User: The target is a DUF2267 domain-containing protein from Alphaproteobacteria.

Target sequence: MPMPWTYRHASKEWRAILDDLKDRMDLVSDNSAYTAMDGVLQVFRRRLTAQQGLDFASVLPSVPRAVFVADWRLAQPPMPFEDRGALVQEVKKIRQHHNLTPDNAIEATAWSLRRYIDRNDFERVLSRLPEGSVAFWHVDVTDPAEIARRIF

Starting nanobody, numbered sequentially along the chain: QVQLVESGGGLAKPGGSLRLSCVATGTISRILIRGWYRQAPGKDRELVAEILALNLTRYADSVKGRFTISRDDAKNAVYLQMSDLKSEDTAVYYCNILQLVPIGDSMEVQIYWGQGTRVTVSS

Modelled complex:
Amino acid sequence: MPMPWTYRHASKEWRAILDDLKDRMDLVSDNSAYTAMDGVLQVFRRRLTAQQGLDFASVLPSVPRAVFVADWRLAQPPMPFEDRGALVQEVKKIRQHHNLTPDNAIEATAWSLRRYIDRNDFERVLSRLPEGSVAFWHVDVTDPAEIARRIF
Amino acid sequence: QVQLVESGGGLAKPGGSLRLSCVATGTISRILIRGWYRQAPGKDRELVAEILALNLTRYADSVKGRFTISRDDAKNAVYLQMSDLKSEDTAVYYCNILQLVPIGDSMEVQIYWGQGTRVTVSS
């Protein structure tokens, strides 16, 4: 049965995201890169209400969007943001016994995902989320084209 | 391997209702997206509805307010409640899933389709 065009694009996009994650994180396996990205997403969503999380998910690529909401158990109340070092340690604690999560996990995830998200949509949504959200997804780059959205 | 079996299609009058069911069997991994698509004669297959975790749903504009997607994880089932049916809803309806499957060191997207169930709406 021929596949709809949109699903072929989602598969290519997912492959590209995983490759970008592995490259930026200096990891060799999809599972390690996936686990690190999933941990970053979990840490971020703990700071959001359900509605804020759904608003954020709406601008993500298809597969990361589905991963973002999967297995999410809503906490009450949302946790406050911490400094970057503390957030990275929180990411590492999610998968302790399989933890290859690098120190740059949050930055690498932001770098990778931004290349597959409409910049204007992402900045608009982040500006409406709790204080700390913009900083969480910030990436320092010399050339803005480095995190420009890729076309497939 | 995953198999999807749709049921619940049939003949309906305008304004009527039908409930479609789809059951997944086989080697089920992590299902991320469950959905219903439809294909009318001479047209491309189009999204009708999809559902993610936390009941995050998306509907085609043409069915908003009339159709409701739902899921039952214990039965590996997805449903489409169709209300206020119109002749334009006549099509073969396909359920699908998108799952994330570890294969060796890779984490791959796999997409499965059912064989379809026909819905005919005529006066």

Expert: All structures and outcomes here are computed predictions, and none has been confirmed by experiment.

User: What does the first step, D105G in the binder's CDR3, do?

Expert: D105G is predicted to impair binding. Glycine keeps the backbone hydrogen bond to target D30 but loses the aspartate's packing against target S29, and it may also loosen the loop. New contacts from binder M107 to target D30 and N31 do not compensate.

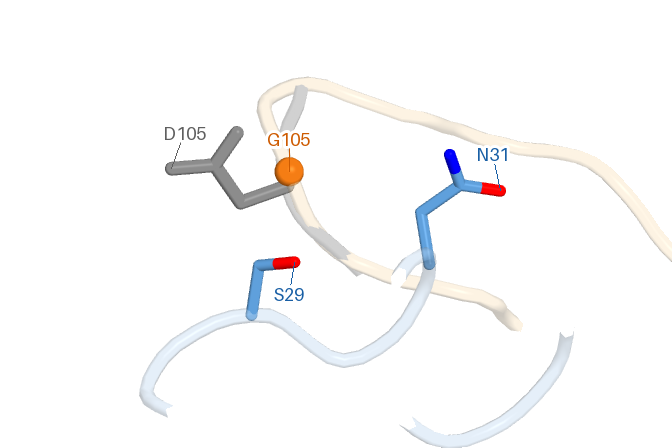
D105G beside target S29 and N31, with the old side chain gray, the new residue orange and target residues blue. Dashes in these pictures mark polar contacts in a single prediction; some don't hold up in repeat predictions, and the text doesn't count them.

User: What about L100K with M107K, both in CDR3?

Expert: The pair gives a large predicted loss. Binder L100 lies against target W14 and Y34, and binder M107 also rests on Y34. With the lysines, the binder has no reliable placement, plausibly because charged groups suit this aromatic patch poorly.

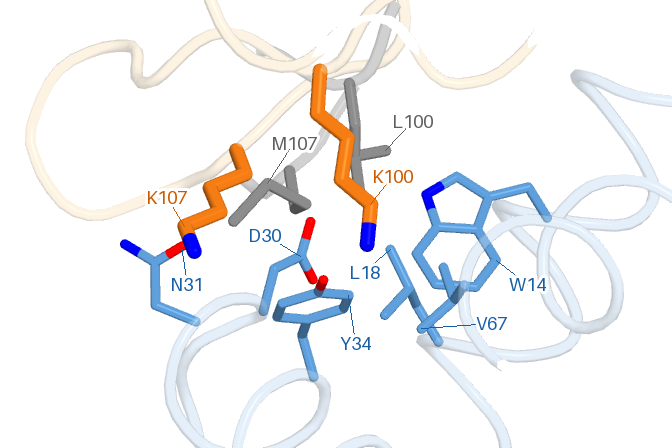
L100K and M107K overlaid on the earlier pose, with target W14, L18, D30, N31, Y34 and V67.

User: And M107W alone?

Expert: It brings a predicted loss. Tryptophan still meets target W14 and Y34 and adds packing and a hydrogen bond with target N31, but the backbone hydrogen bond to target D30 disappears. These contacts do not clearly explain the loss.

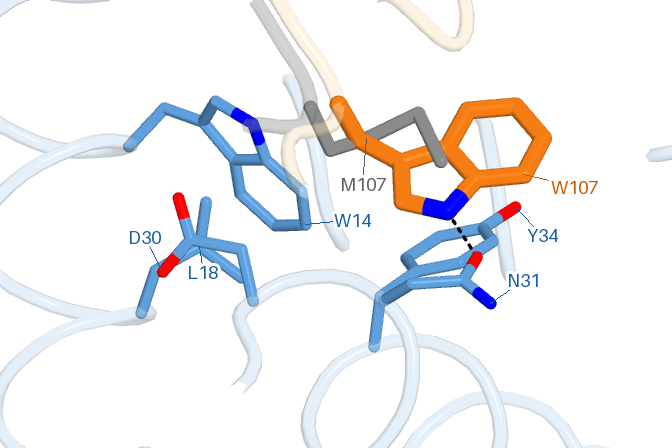
M107W among target W14, L18, D30, N31 and Y34.

User: How does L100E with D105T fare?

Expert: It is predicted to impair binding severely, leaving no dependable pose. Glutamate would put a charge where leucine meets target W14 and Y34, a likely cost, though the threonine near target S29 may contribute too.

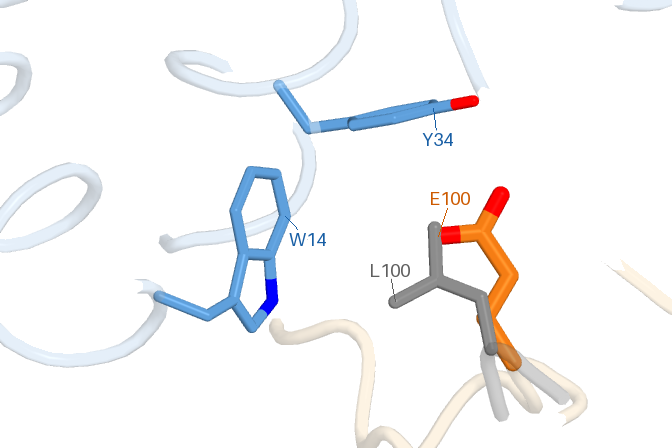
L100E overlaid on the earlier pose, with target W14 and Y34.

User: What happens with L54M in the binder's CDR2?

Expert: L54M yields a predicted gain and becomes the best design so far. Leucine touches only target W72, whereas methionine reaches target V69, W72 and L74. Its longer, flexible side chain probably fits this hydrophobic patch more fully. Elsewhere, binder Y37, M107 and I111 pick up contacts with target P4, N31 and M3, respectively.

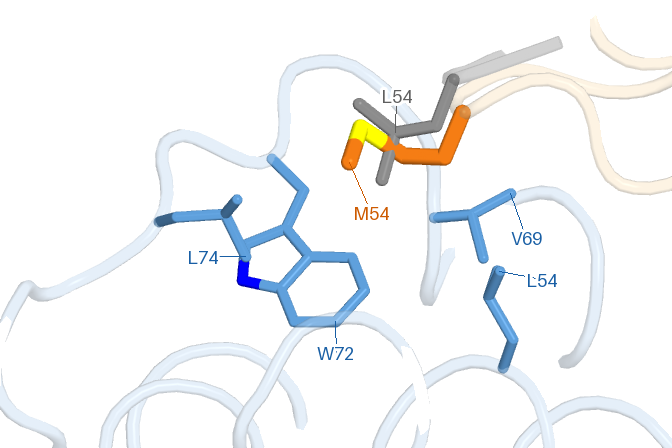
Binder L54M with target L54, V69, W72 and L74.

User: Building on L54M, what do R58W in CDR2 and M107T do?

Expert: Together they cause a large predicted loss. R58W removes a positive charge close to target R65, but the tryptophan finds no stable contact. Binder T107 touches target D30, N31 and Y34, yet lacks methionine's backbone hydrogen bonds to target W14 and D30. Binder M54 also loses target V69 and L74, so the cost may be spread across both loops.

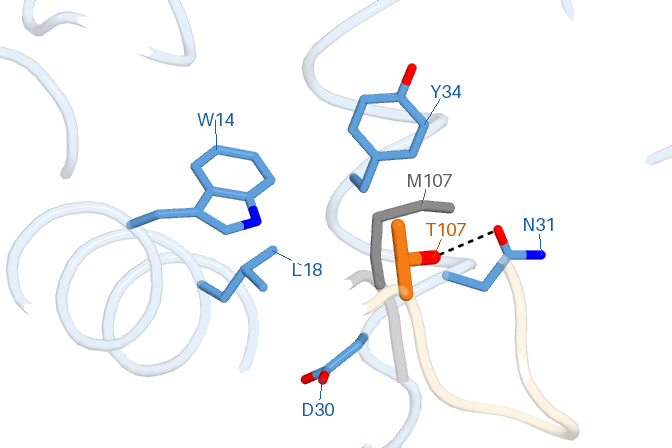
M107T among target W14, L18, D30, N31 and Y34.

User: And I33S in CDR1 with S106K in CDR3?

Expert: Binding is predicted to be strongly impaired. Binder I33 sits against target A66, while binder S106 only grazes target D30. Serine would give up nonpolar packing, but the variant cannot be placed with confidence, so the cause stays open.

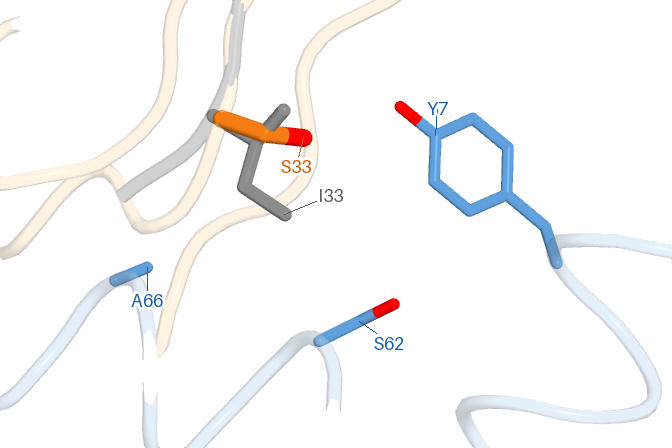
I33S overlaid on the earlier pose, with target Y7, S62 and A66.

User: What about L32I in CDR1 with L52K in CDR2?

Expert: This step is a large predicted loss, with no trustworthy pose. Binder L32 touches target A66, and binder L52 covers R65, A66 and V69 on a target helix. Lysine would bring positive charge to a largely nonpolar spot beside that arginine, although its effect is not isolated.

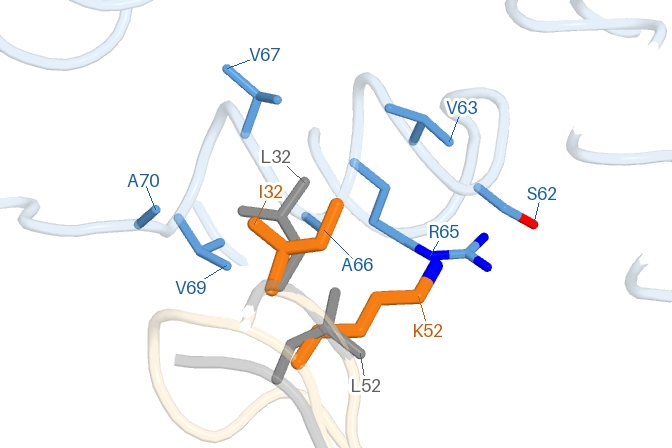
L52K and L32I overlaid on the earlier pose, with target S62, V63, R65, A66, V67, V69 and A70.

User: How do L100I and D105K do?

Expert: They are predicted to impair binding greatly. Isoleucine still meets target W14 and Y34, and lysine keeps the contacts with target S29 and D30, losing only a backbone hydrogen bond to target N31. So small a difference does not explain the size of the loss.

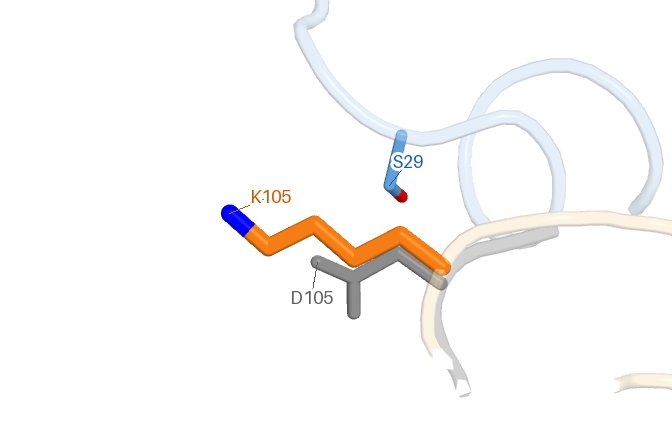
D105K beside target S29.

User: What of A53I in CDR2 with N96V in CDR3?

Expert: The result is a large predicted loss, and the binder's placement becomes uncertain. Binder A53 lies against target V69, where isoleucine may be too bulky. Valine cannot make binder N96's side-chain hydrogen bond to target Y7. Either substitution could be responsible.

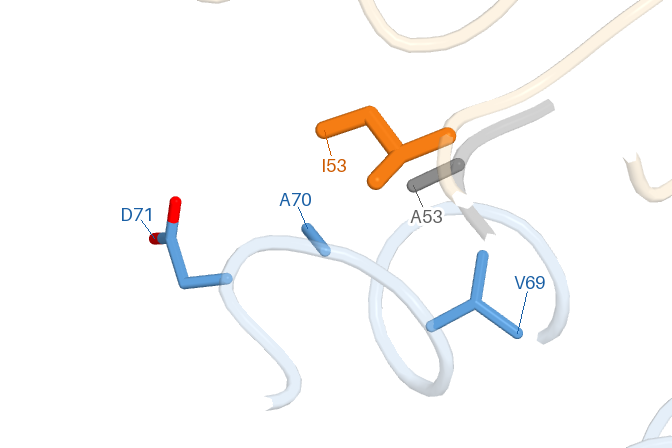
A53I with target V69, A70 and D71.

User: And A53S with M107W?

Expert: A large predicted loss follows, without a reliable pose. Serine would set a hydroxyl against nonpolar target V69, and tryptophan would add bulk by target N31 and Y34. M107W alone is unfavorable in the starting design, so serine cannot simply take the blame.

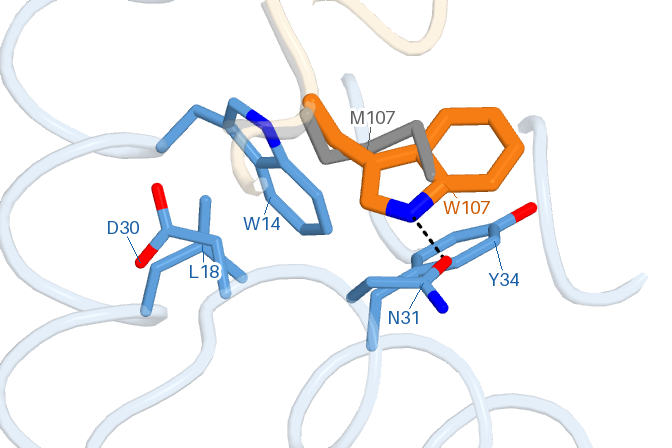
M107W with target W14, L18, D30, N31 and Y34.

User: What do L32M and N96Q do?

Expert: Predicted binding is about unchanged, and neither is kept. Methionine extends the contact with target A66 to V67, while glutamine loses the hydrogen bond to target Y7 and hardly reaches that ring. Other contacts come and go, so gains and losses may cancel.

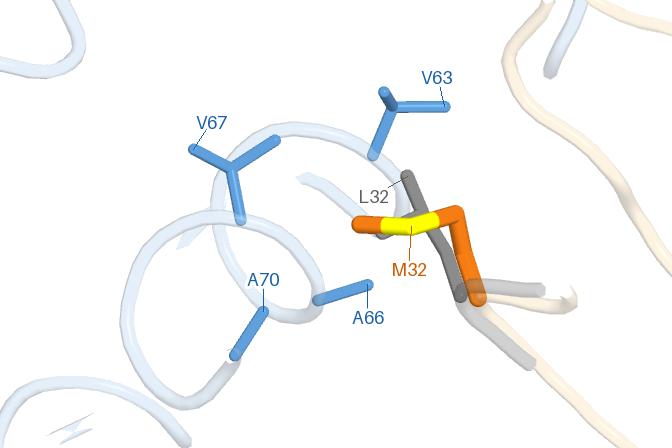
L32M with target V63, A66, V67 and A70.

User: How about L32N with R58K?

Expert: This pair gives a large predicted gain and joins L54M in the best design so far. Asparagine only brushes target A66, where leucine packed, and lysine still holds a positive charge near target R65. Nearby, binder I31 now meets target Y34 and A66, and binder R30 packs against target D71, although hydrogen bonds to target Y34 and D30 are lost. CDR1 may be settling differently, but the substituted residues' own contacts do not explain the gain, and neither earns sole credit.

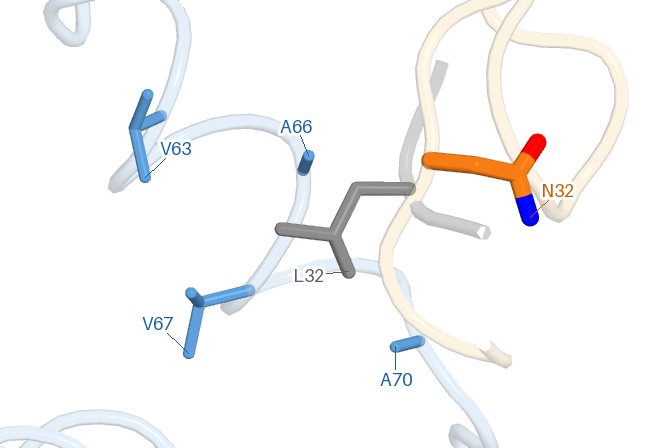
L32N with target V63, A66, V67 and A70.

User: From there, what happens with L52V and D105N?

Expert: They are predicted to impair binding sharply, and no convincing pose emerges. Valine may be too short to cover target R65, A66 and V69 as leucine does. Asparagine removes the charge from a residue that hydrogen-bonds to target S29 and, through its backbone, to target N31.

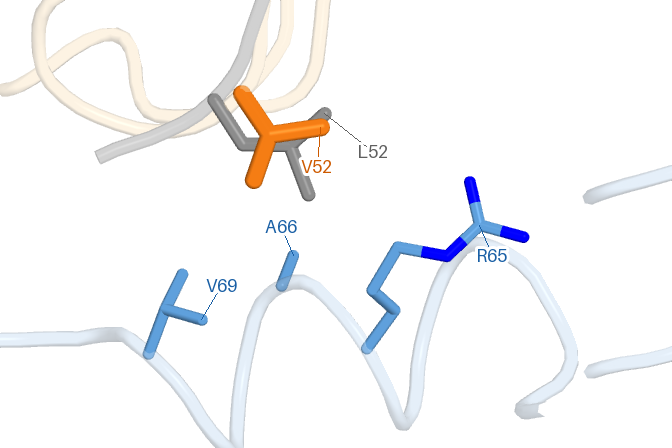
L52V with target R65, A66 and V69.

User: And P102L with M107W, both in CDR3?

Expert: This step is predicted to improve binding, and both substitutions are carried forward. Proline has no lasting target contact, whereas leucine rests on target N31. Tryptophan keeps methionine's contacts, adds packing against target W14 and N31, and hydrogen-bonds to N31. Since M107W alone is a predicted loss in the starting design, its value may depend on binder L102 or on the substitutions kept earlier.

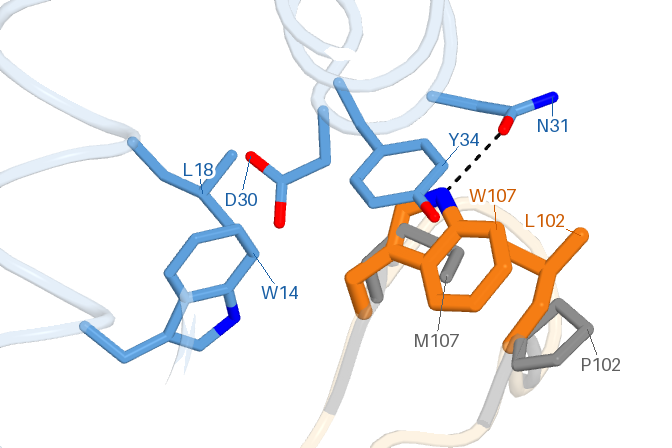
M107W and P102L among target W14, L18, D30, N31 and Y34.

User: What about L56F in CDR2 with L100E?

Expert: The predicted loss is large, with no dependable pose. Binder L56 lies against target L54 and R65, where a ring may crowd. Binder L100 contacts target W14, Y34 and V63, and a charge there again looks a likely liability.

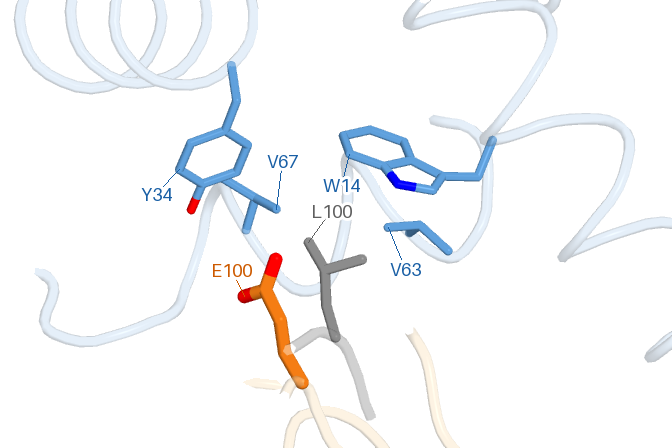
L100E overlaid on the earlier pose, with target W14, Y34, V63 and V67.

User: What does N96G do alone?

Expert: It leaves predicted binding essentially level and is not kept. Glycine gives up the hydrogen bond and packing with target Y7, while binder W113 gains a contact with target M1. That hydrogen bond therefore seems dispensable in this design.

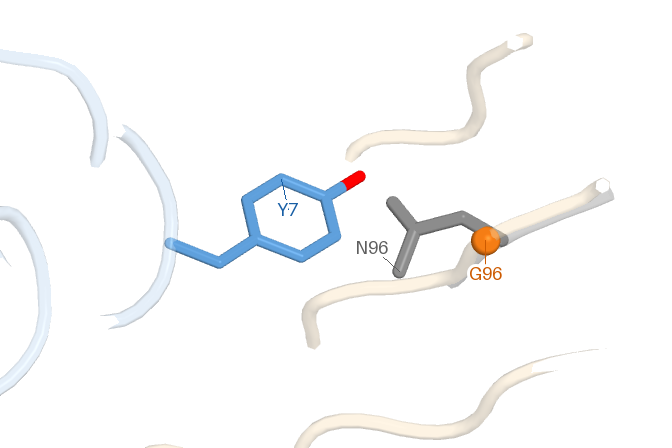
N96G beside target Y7.

User: And L52I with L56I?

Expert: These bring a large predicted loss and an uncertain placement. Between them, the leucines cover target L54, R65, A66 and V69. Isoleucine is similarly hydrophobic but branches nearer the backbone, which suggests that shape matters at one or both positions.

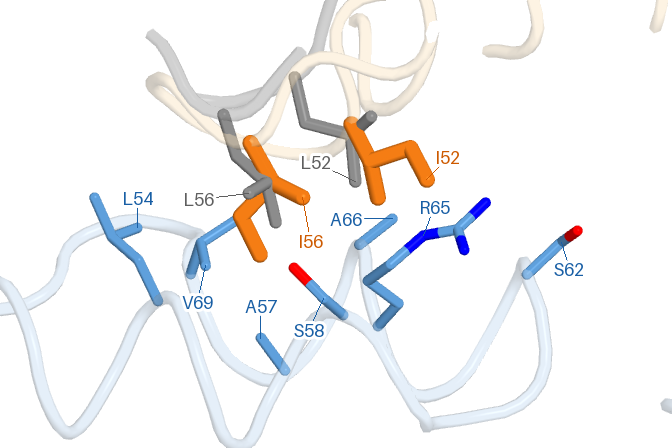
L56I and L52I overlaid on the earlier pose, with target L54, A57, S58, S62, R65, A66 and V69.

User: Which design is best overall?

Expert: The one carrying L32N, L54M, R58K, P102L and M107W. It shows a large predicted gain over the start, and its interface is modelled with confidence.

Final sequence: QVQLVESGGGLAKPGGSLRLSCVATGTISRINIRGWYRQAPGKDRELVAEILAMNLTKYADSVKGRFTISRDDAKNAVYLQMSDLKSEDTAVYYCNILQLVLIGDSWEVQIYWGQGTRVTVSS

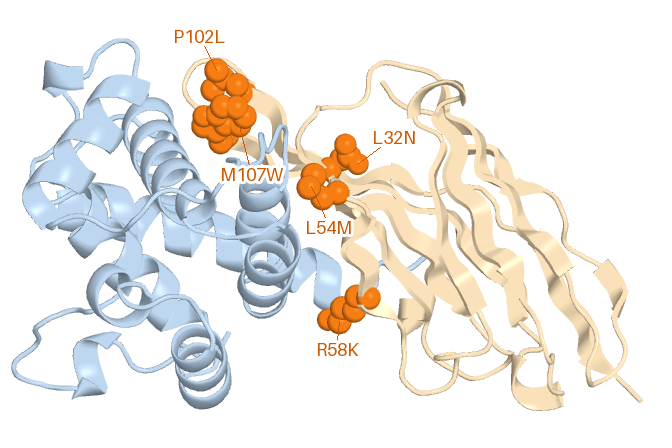
The whole final complex, with the target pale blue, the binder pale orange and side chains that differ from the start as orange spheres.

User: What does this target want from a binder?

Expert: The predictions favor well-fitted hydrophobic side chains on two patches. At target W14, N31 and Y34, they favor binder L100 and the pairing of L102 with W107, with binder D105 hydrogen-bonding to target S29, D30 and N31 alongside. Around target R65, A66, V69 and W72, they favor binder leucines at 52 and 56, a small alanine at 53 and a flexible methionine at 54, the only gain traced to a single substitution.

Binder I31 and I33 add packing against target A66, and binder N32 with K58 is favored as a pair. Salt bridges join binder R30 to target D71 and binder E50 to target R65, while binder Y37, I111 and W113 surround target Y7, though none of these five positions is varied. Binder position 96 tolerates glycine.

The predictions disfavor charge at binder positions 52, 100 and 107, replacing D105, serine at 33, and valine or isoleucine in place of the interface leucines. Most of these warnings come from paired substitutions, so they are less certain for any one position.